The binder covered a face of the target, a DUF2113 domain-containing protein from Candidatus Methanollivieraceae, where a helix lay beside several strands. The helix offered mostly nonpolar side chains, while the strands mixed nonpolar and charged ones. Structures and changes in binding all came from computation, not from experiments.

Target sequence: MNIAIDSDDEEGKVITRETIIDIVQDLNLTNVIEDVNVFVRPKEPVFIVLLSSKMGAYEQKNVRKNITDCLLRVIPEGFRVRKRIVDNNTFAIIASEDPIKGGWVKKAVKMMRDIQN

Starting binder sequence: SYEEELIEAIKNGDDKRTAEVAKEAALTMTEEEREELLYSVISYFMKNYPHPSWKFGIFKIAYTFEKYGPNQ

A model of the two together, with the target as the first chain:
């Protein structure tokens, strides 16, 4: 497994790199998950966990569910969690106290899906 | 151009550089121009780069645009 943890700002973090690594290890997914990326923005309490794997999206349905369920147990009260399938190999778990507005992340997902088709 | 700088930064896995260039673009370009820029970068990687690691760079751009884009 290549765990590529990218965090611009870990100061005052609700979810850390170690949190996600622990979940992946506890679920015995280290040989399935290729990349993990975490973005944390304290001023806008949004964090995005981006995971990709060697498995196709259909085959990794239970993997996505199990990781999400574990993450939900460590997410502080007041955060809302959303899942986004990016493509067959990649999905995002987005947690925020406020609805994600304007949605450059949503735009990026849409662009990737549009070009893929 | 911002496109060339972003492509190079993402190829190199230079997430700090990716964020720096995306911030500069967010502060100087319109929303429509940033949409076109992001679309061009995504198109490049989807055409030329089968490994999905560049998608992390794309989300870095998107989040940076969300944080620093013009508000008015």
């Amino acid at each position: 497994m290549n765990i590529a943890i990218d965090s611009d700002d870990e100061e005052g973090k609700v979810i850390t790199r170690e949190t996600i690594i622990d979940i992946v290890q506890d679920l015995n997914l280290t040989n399935v998950i290729e990349d993990v990326n975490v973005f944390v923005r304290p001023k806008e309490p949004v964090f995005i966990v981006l995971l990709s794997s060697k498995m196709g999206a259909y085959e990794q349905k239970n993997v996505r569910k199990n990781i999400t369920d574990c993450l939900l147990r460590v997410i502080p009260e007041g955060f809302r969690v959303r899942k986004r399938i990016v493509d067959n190999n990649t999905f995002a778990i987005i947690a925020s106290e406020d609805p994600i507005k304007g949605g450059w992340v949503k735009k990026a997902v849409k662009m990737m899906r549009d070009i893929q088709n | 151009s911002y496109e060339e700088e972003l492509i190079e930064a993402i190829k190199n896995g230079d997430d700090k550089r990716t964020a720096e260039v995306a911030k500069e673009a967010a502060l100087t370009m319109t929303e429509e121009e940033r949409e076109e820029l992001l679309y061009s970068v995504i198109s490049y990687f989807m055409k030329n780069y089968p490994h999905p690691s560049w998608k992390f760079g794309i989300f870095k751009i998107a989040y940076t645009f969300e944080k620093y884009g013009p508000n008015q």

The binder's third helix lay along the target's Trp104, Lys107, Met111 and Ile115. Its fourth reached from the target's helix across to Asp6, Asn37, Phe39 and Arg41 on the strands. Each mutant was compared with the template, the best design up to that point, beginning with this one.

Lys60Glu + Lys67Arg left predicted binding essentially unchanged. In the binder's fourth helix, Lys60 had formed a salt bridge with target Asp6. Glu60 faced that like charge but paired with target Arg41 instead, while Arg67 traded an unfavorable neighbor, Arg41, for a bridge to target Glu44. Gains and losses may have cancelled, and the template stayed.

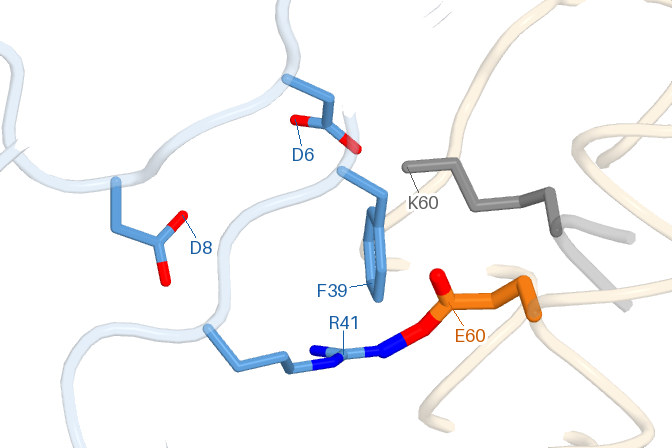
Lys60Glu near target Asp6, Phe39 and Arg41, with the old side chain gray, the new one orange and target residues blue. Only one of the repeated predictions is pictured each time, with dashes for its possible hydrogen bonds; a bond that most other predictions lack is treated as absent in the text.

Lys60Pro + Phe65Arg was predicted to bind worse. The binder's Lys60 had met target Asp6 and Phe39, and its Phe65 had rested against target Trp104. Proline tends to disrupt helices, and arginine put a charge in place of a nonpolar ring, but the mutant could not be placed reliably, so these explanations remained guesses.

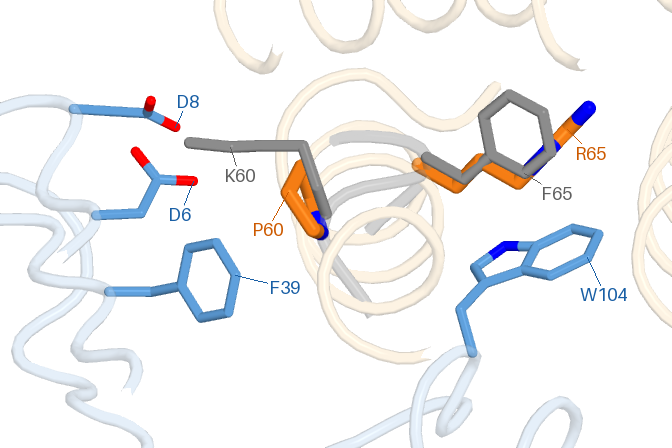
Lys60Pro + Phe65Arg laid onto the earlier pose, near target Asp6, Phe39 and Trp104.

With Phe56Ile + Tyr63Phe, predicted binding was improved. Both positions faced the target's strands. Phe56 had touched Asp35, Asn37 and Leu50 there, whereas the smaller Ile56 kept only Asn37. Without its hydroxyl, the ring at 63 moved from target Arg41 and Val46 to Asp6 and Phe39, where contact between aromatic rings may have helped. Neither change could be credited alone, and both entered the template.

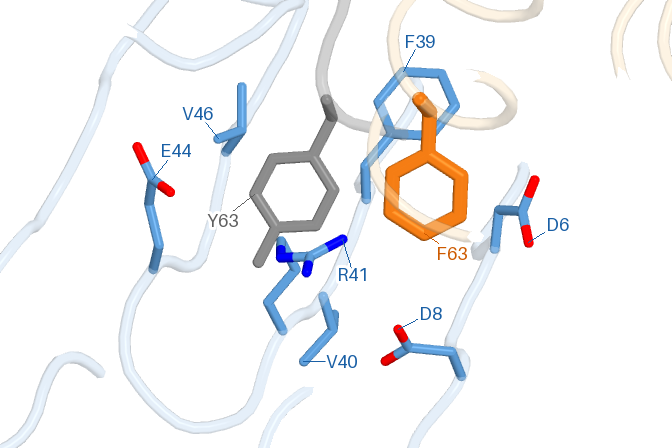
Tyr63Phe beside target Asp6, Phe39, Arg41 and Val46.

Glu35Met + Phe63Glu made no clear difference to predicted binding and was not kept. In the binder's third helix, Met35 touched target Trp104, Lys107 and Met111 as the glutamate had, though without the salt bridge to Lys107. Glu63 lay against target Phe39 and Arg41, whose positive charge perhaps made up for the missing ring.

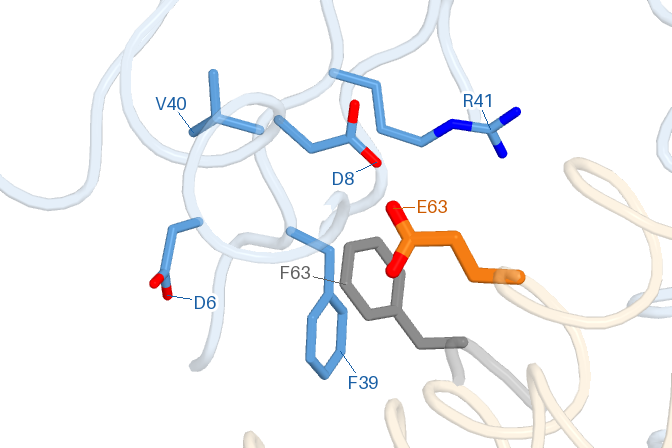
Phe63Glu near target Asp6, Phe39 and Arg41.

Met46Ile + Ala62Phe was a much better predicted binder and became the template. In the fourth helix, little Ala62 had reached target Trp104 and Val105; Phe62 spread across Trp104, Lys107, Ala108 and Met111. The binder's Glu31, Arg34 and Glu35 left Trp104, and its Phe63 joined it, so aromatic rings replaced charged neighbors around the tryptophan. Ile46, in the third helix, kept target Ile115 and Gln116 but lost Met112. Filling space along the target's helix was the likelier benefit, although the two changes were not separated.

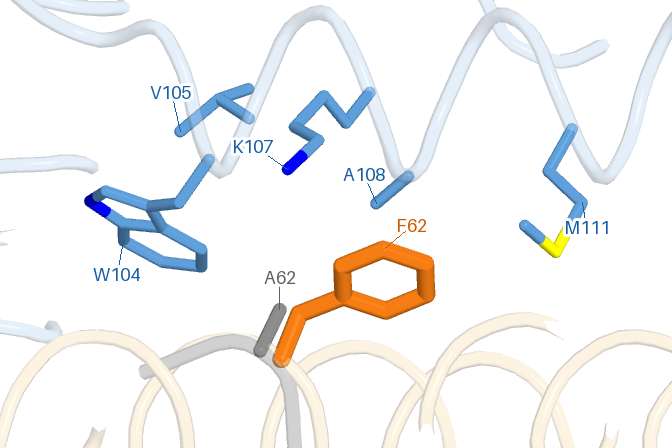
Ala62Phe against target Trp104, Lys107, Ala108 and Met111.

For Glu31Ile + Phe62Met, the predicted effect was strongly negative. Ile31 gave up the salt bridge to target Lys107 and only grazed Trp104. Met62 reached target Trp104, Val105 and Ala108, but not Lys107 or Met111. A flexible chain was probably a poor substitute for a broad ring, though the lost bridge may also have mattered.

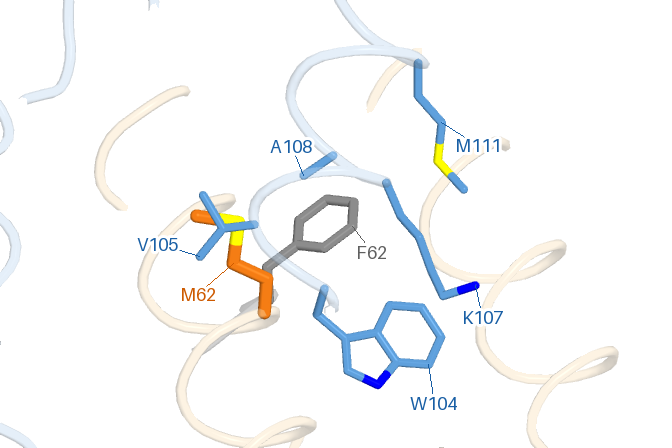
Phe62Met among target Trp104, Val105, Ala108 and Met111.

Phe62Ala + Glu66Asp reduced predicted binding. Alanine again touched only target Trp104 and Val105, and the third helix's charged residues returned to the tryptophan. The shorter Asp66 exchanged a salt bridge with target Arg41 for a hydrogen bond to the Trp104 backbone, which apparently did not offset the losses.

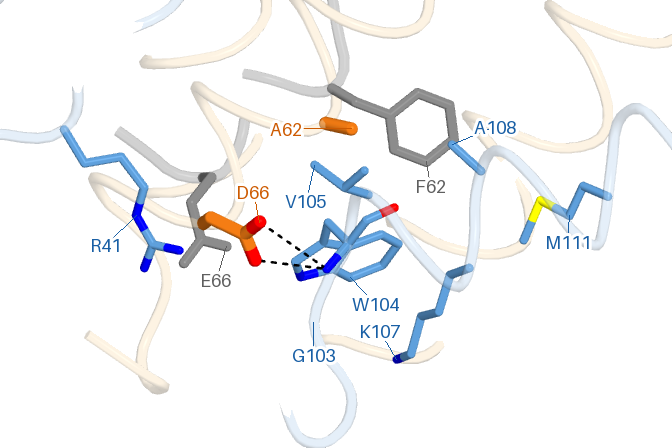
Phe62Ala + Glu66Asp near target Arg41, Trp104, Ala108 and Met111.

Glu31Lys + Lys55Gly was expected to be a far weaker binder. Glu31 had paired with target Lys107, and Lys55, early in the fourth helix, had bridged to target Asp87, hydrogen-bonded to Asn89 and leaned on Thr90 and Met112. Reversing one charge and removing the other plausibly cost both anchors, but no dependable arrangement of the complex emerged to confirm it.

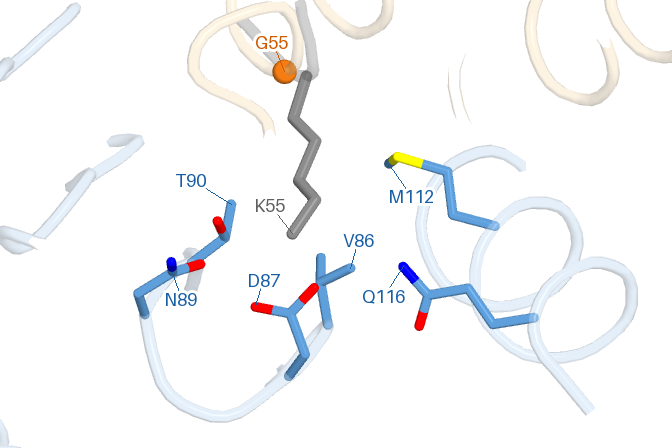
Lys55Gly laid onto the earlier pose, near target Asp87, Asn89, Thr90 and Met112.

Phe63Tyr + Glu66Lys sharply reduced predicted binding. Phe63 had touched target Asp6, Phe39, Val40, Arg41 and Trp104, and Glu66 had paired with Arg41. The binder shifted, leaving both new residues with only Trp104. An added hydroxyl in a close-fitting site, or a positive charge near Arg41, could have pushed it off the strands.

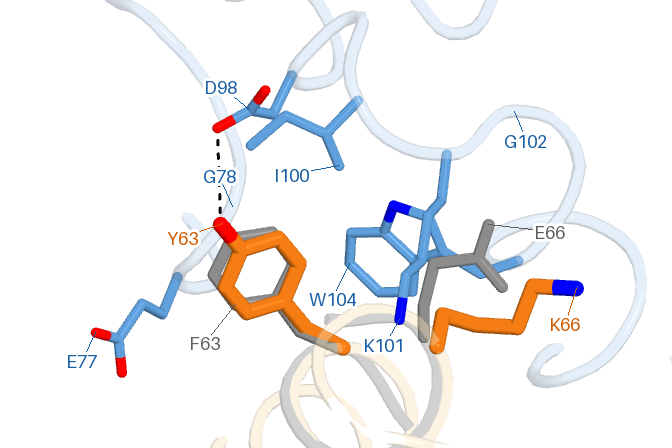
Phe63Tyr + Glu66Lys, with the old binder laid onto the new pose, near target Lys101, Gly102 and Trp104.

Leu38Phe + Phe63Tyr was predicted to bind much worse. Phe38, in the third helix, touched target Met111 just as leucine had, gaining no partner for its bulk. Tyr63 kept target Arg41 and Trp104 but lost Asp6, Phe39 and Val40. Tyrosine had now twice parted from Phe39, suggesting that the hydroxyl fitted badly, although it was never tested alone.

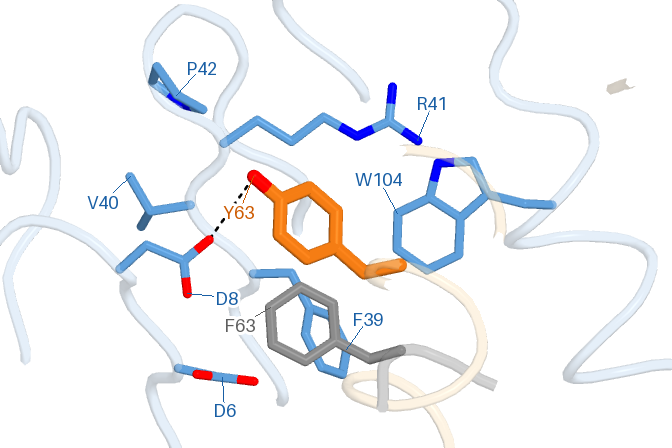
Phe63Tyr near target Asp6, Phe39, Arg41 and Trp104.

Ile56Tyr + Gln72Glu made a far poorer predicted binder. In this template Ile56 sat against target Asp35, Asn37 and Ile48, whereas Tyr56 touched only Asp6, and the binder's Lys55 lost target Met112. Position 72, at the binder's tip, had no lasting contact either way, so the bulky tyrosine was the more probable cause.

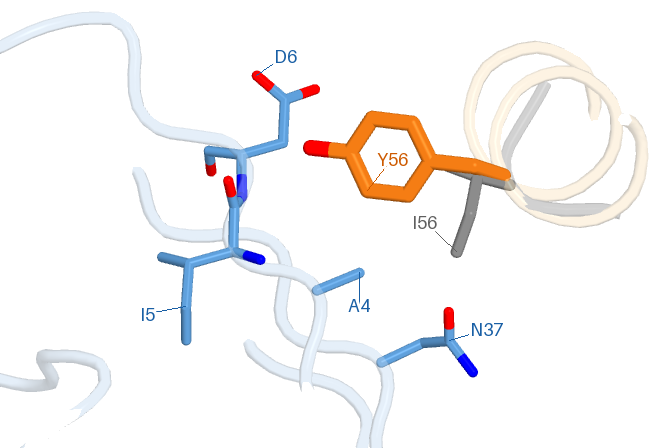
Ile56Tyr, with the old binder laid onto the new pose, near target Asp6 and Asn37.

Ile58Val had a large negative predicted effect. Ile58, in the fourth helix, had pressed against target Met112, which valine, one carbon shorter, scarcely reached. The bridge from the binder's Glu31 to target Lys107 and the contact of its Pro52 with target Leu50 also disappeared. This single change suggested that a small gap beside Met112 could loosen the wider interface.

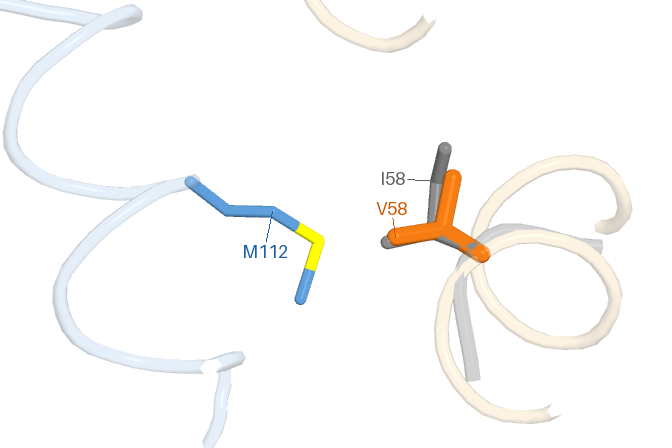
Ile58Val next to target Met112.

Glu35Asn improved predicted binding and was carried forward. In the template, Glu35 only brushed target Lys107 and Met111, its earlier salt bridge gone. The shorter, neutral asparagine made a hydrogen bond to Lys107. Since methionine had been tolerated here in an earlier pairing, a well-placed polar group seemed to matter more than a negative charge.

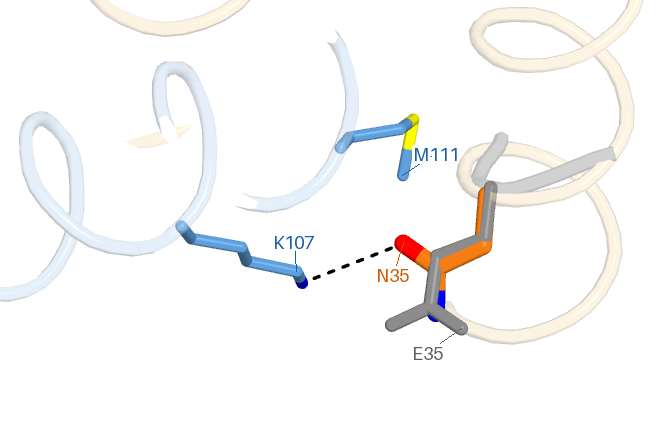
Glu35Asn beside target Lys107 and Met111.

Ile56Phe + Phe62Ala was expected to bind far more weakly. Phe56 kept target Asp35 and Asn37 but lost Ile48, while Ala62 gave up target Lys107, Ala108 and Met111. The binder moved, and its Phe59 lost target Ala108. Both changes undid earlier ones, and their shares of the loss could not be told apart.

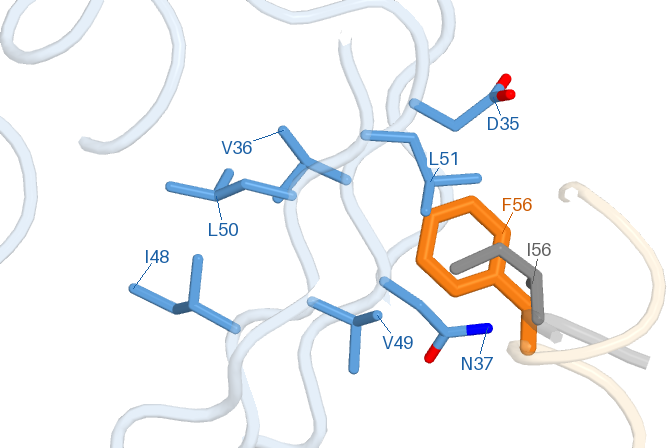
Ile56Phe near target Asp35, Asn37, Ile48 and Leu50.

After Lys60Arg, predicted binding was about the same, and the template kept its lysine. Arginine preserved both the salt bridge to target Asp6 and the contact with Phe39, so either long, positive side chain seemed to serve.

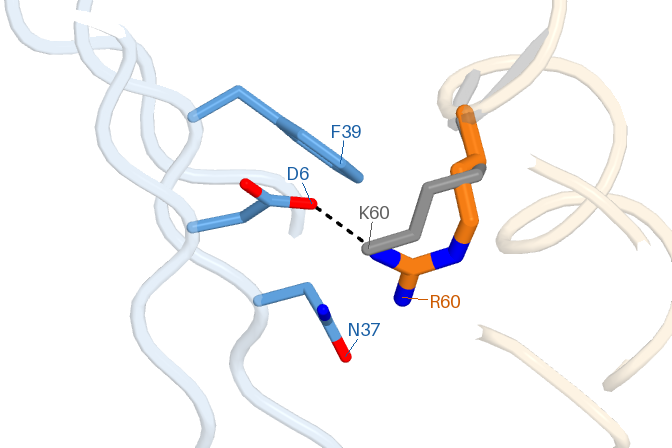
Lys60Arg beside target Asp6 and Phe39.

Phe62Ala + Glu66Asp, now made on the template carrying Asn35, greatly reduced predicted binding. This time Asp66 both bridged to target Arg41 and hydrogen-bonded to the Trp104 backbone. Yet Ala62 again fell short of target Ala108 and Met111, and the binder's Lys55 lost its hydrogen bonds to target Asn89 and Thr90. New polar bonds apparently could not replace the ring.

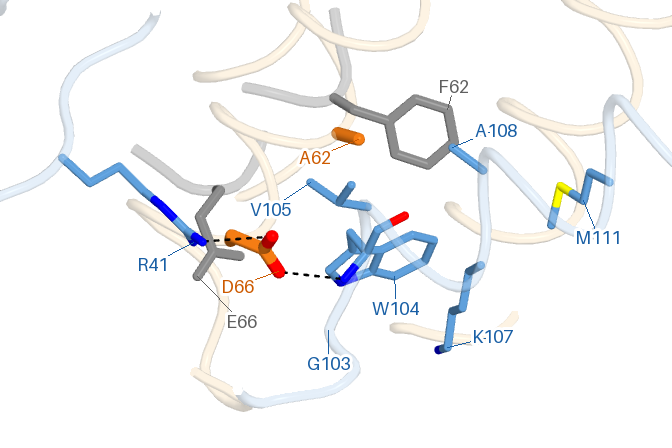
Phe62Ala + Glu66Asp near target Arg41, Gly103, Trp104 and Met111.

Glu66Met + Lys67Asn was a much poorer predicted binder. Near the end of the fourth helix, Met66 kept target Trp104 but lost Arg41, while Asn67 left target Asp8 and hydrogen-bonded to Arg41. Each change removed a charge opposite to that of a target neighbor, which may have weakened the hold on this edge.

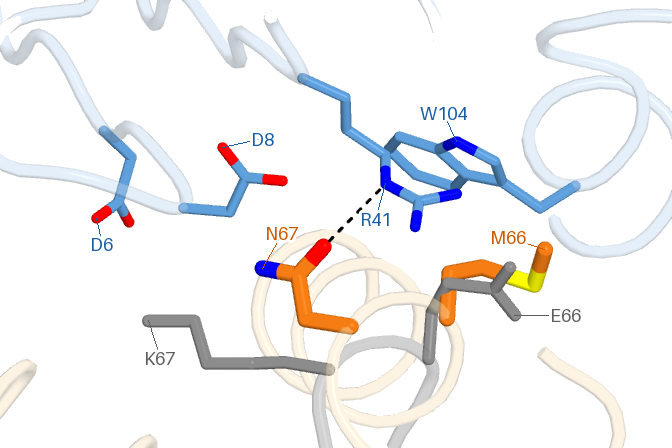
Glu66Met + Lys67Asn near target Asp8, Arg41 and Trp104.

With Leu38Asn, the predicted effect was large and negative. Asn38 still touched target Met111, but the binder's Glu31 lost its bridge to target Lys107 and its Lys55 lost the bond to target Asn89. A polar amide against methionine probably gave up hydrophobic packing without a hydrogen bond in return.

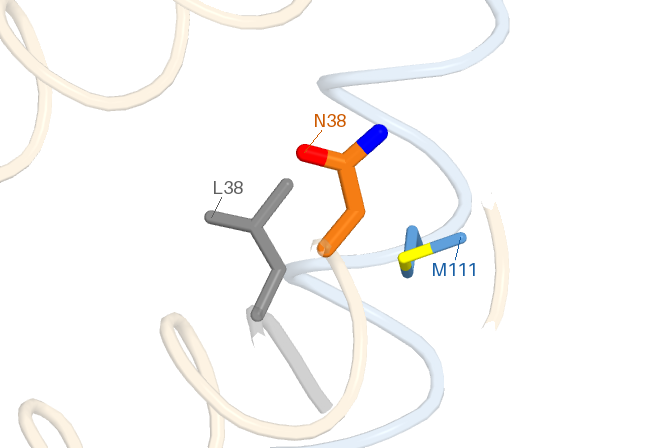
Leu38Asn against target Met111.

The best design overall was therefore the template carrying Glu35Asn + Met46Ile + Phe56Ile + Ala62Phe + Tyr63Phe. It was predicted to bind far better than the starting design, with a confidently modelled interface.

Final binder sequence: SYEEELIEAIKNGDDKRTAEVAKEAALTMTEEERNELLYSVISYFIKNYPHPSWKIGIFKIFFTFEKYGPNQ

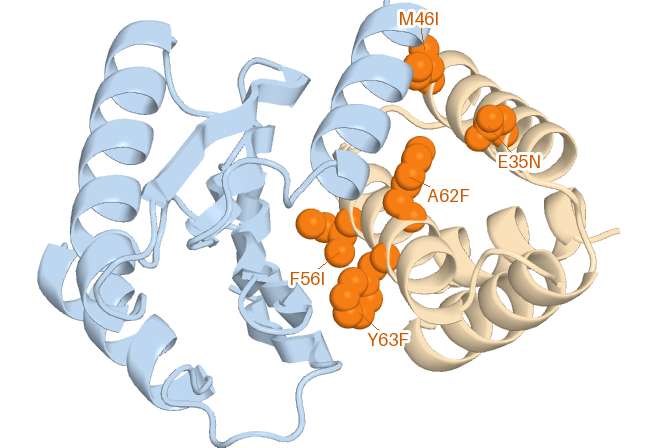
The whole final complex, with the target pale blue, the binder pale orange and side chains that differ from the start as orange spheres.

The predictions favored a closely fitted nonpolar surface along the target's helix: binder Phe62 against Trp104, Ala108 and Met111, Leu38 against Met111, and Ile58 against Met112. Binder Tyr39, Ile42, Ile46 and Phe59 completed that surface, though their individual worth was not tested. Over the strands, the favored designs had a compact isoleucine at binder position 56 and phenylalanine at 63.

Around this core, the predictions favored binder Asn35 and Glu31 facing target Lys107, Lys55 facing Asp87, Glu66 near Arg41 and Lys67 near Asp8, while position 60 accepted either lysine or arginine. Changes to avoid were valine at 58 and asparagine at 38 and, on the evidence of paired changes, smaller residues at 62, aromatic rings at 56, tyrosine at 63, proline at 60, glycine at 55 and charge reversals at 31 or 66.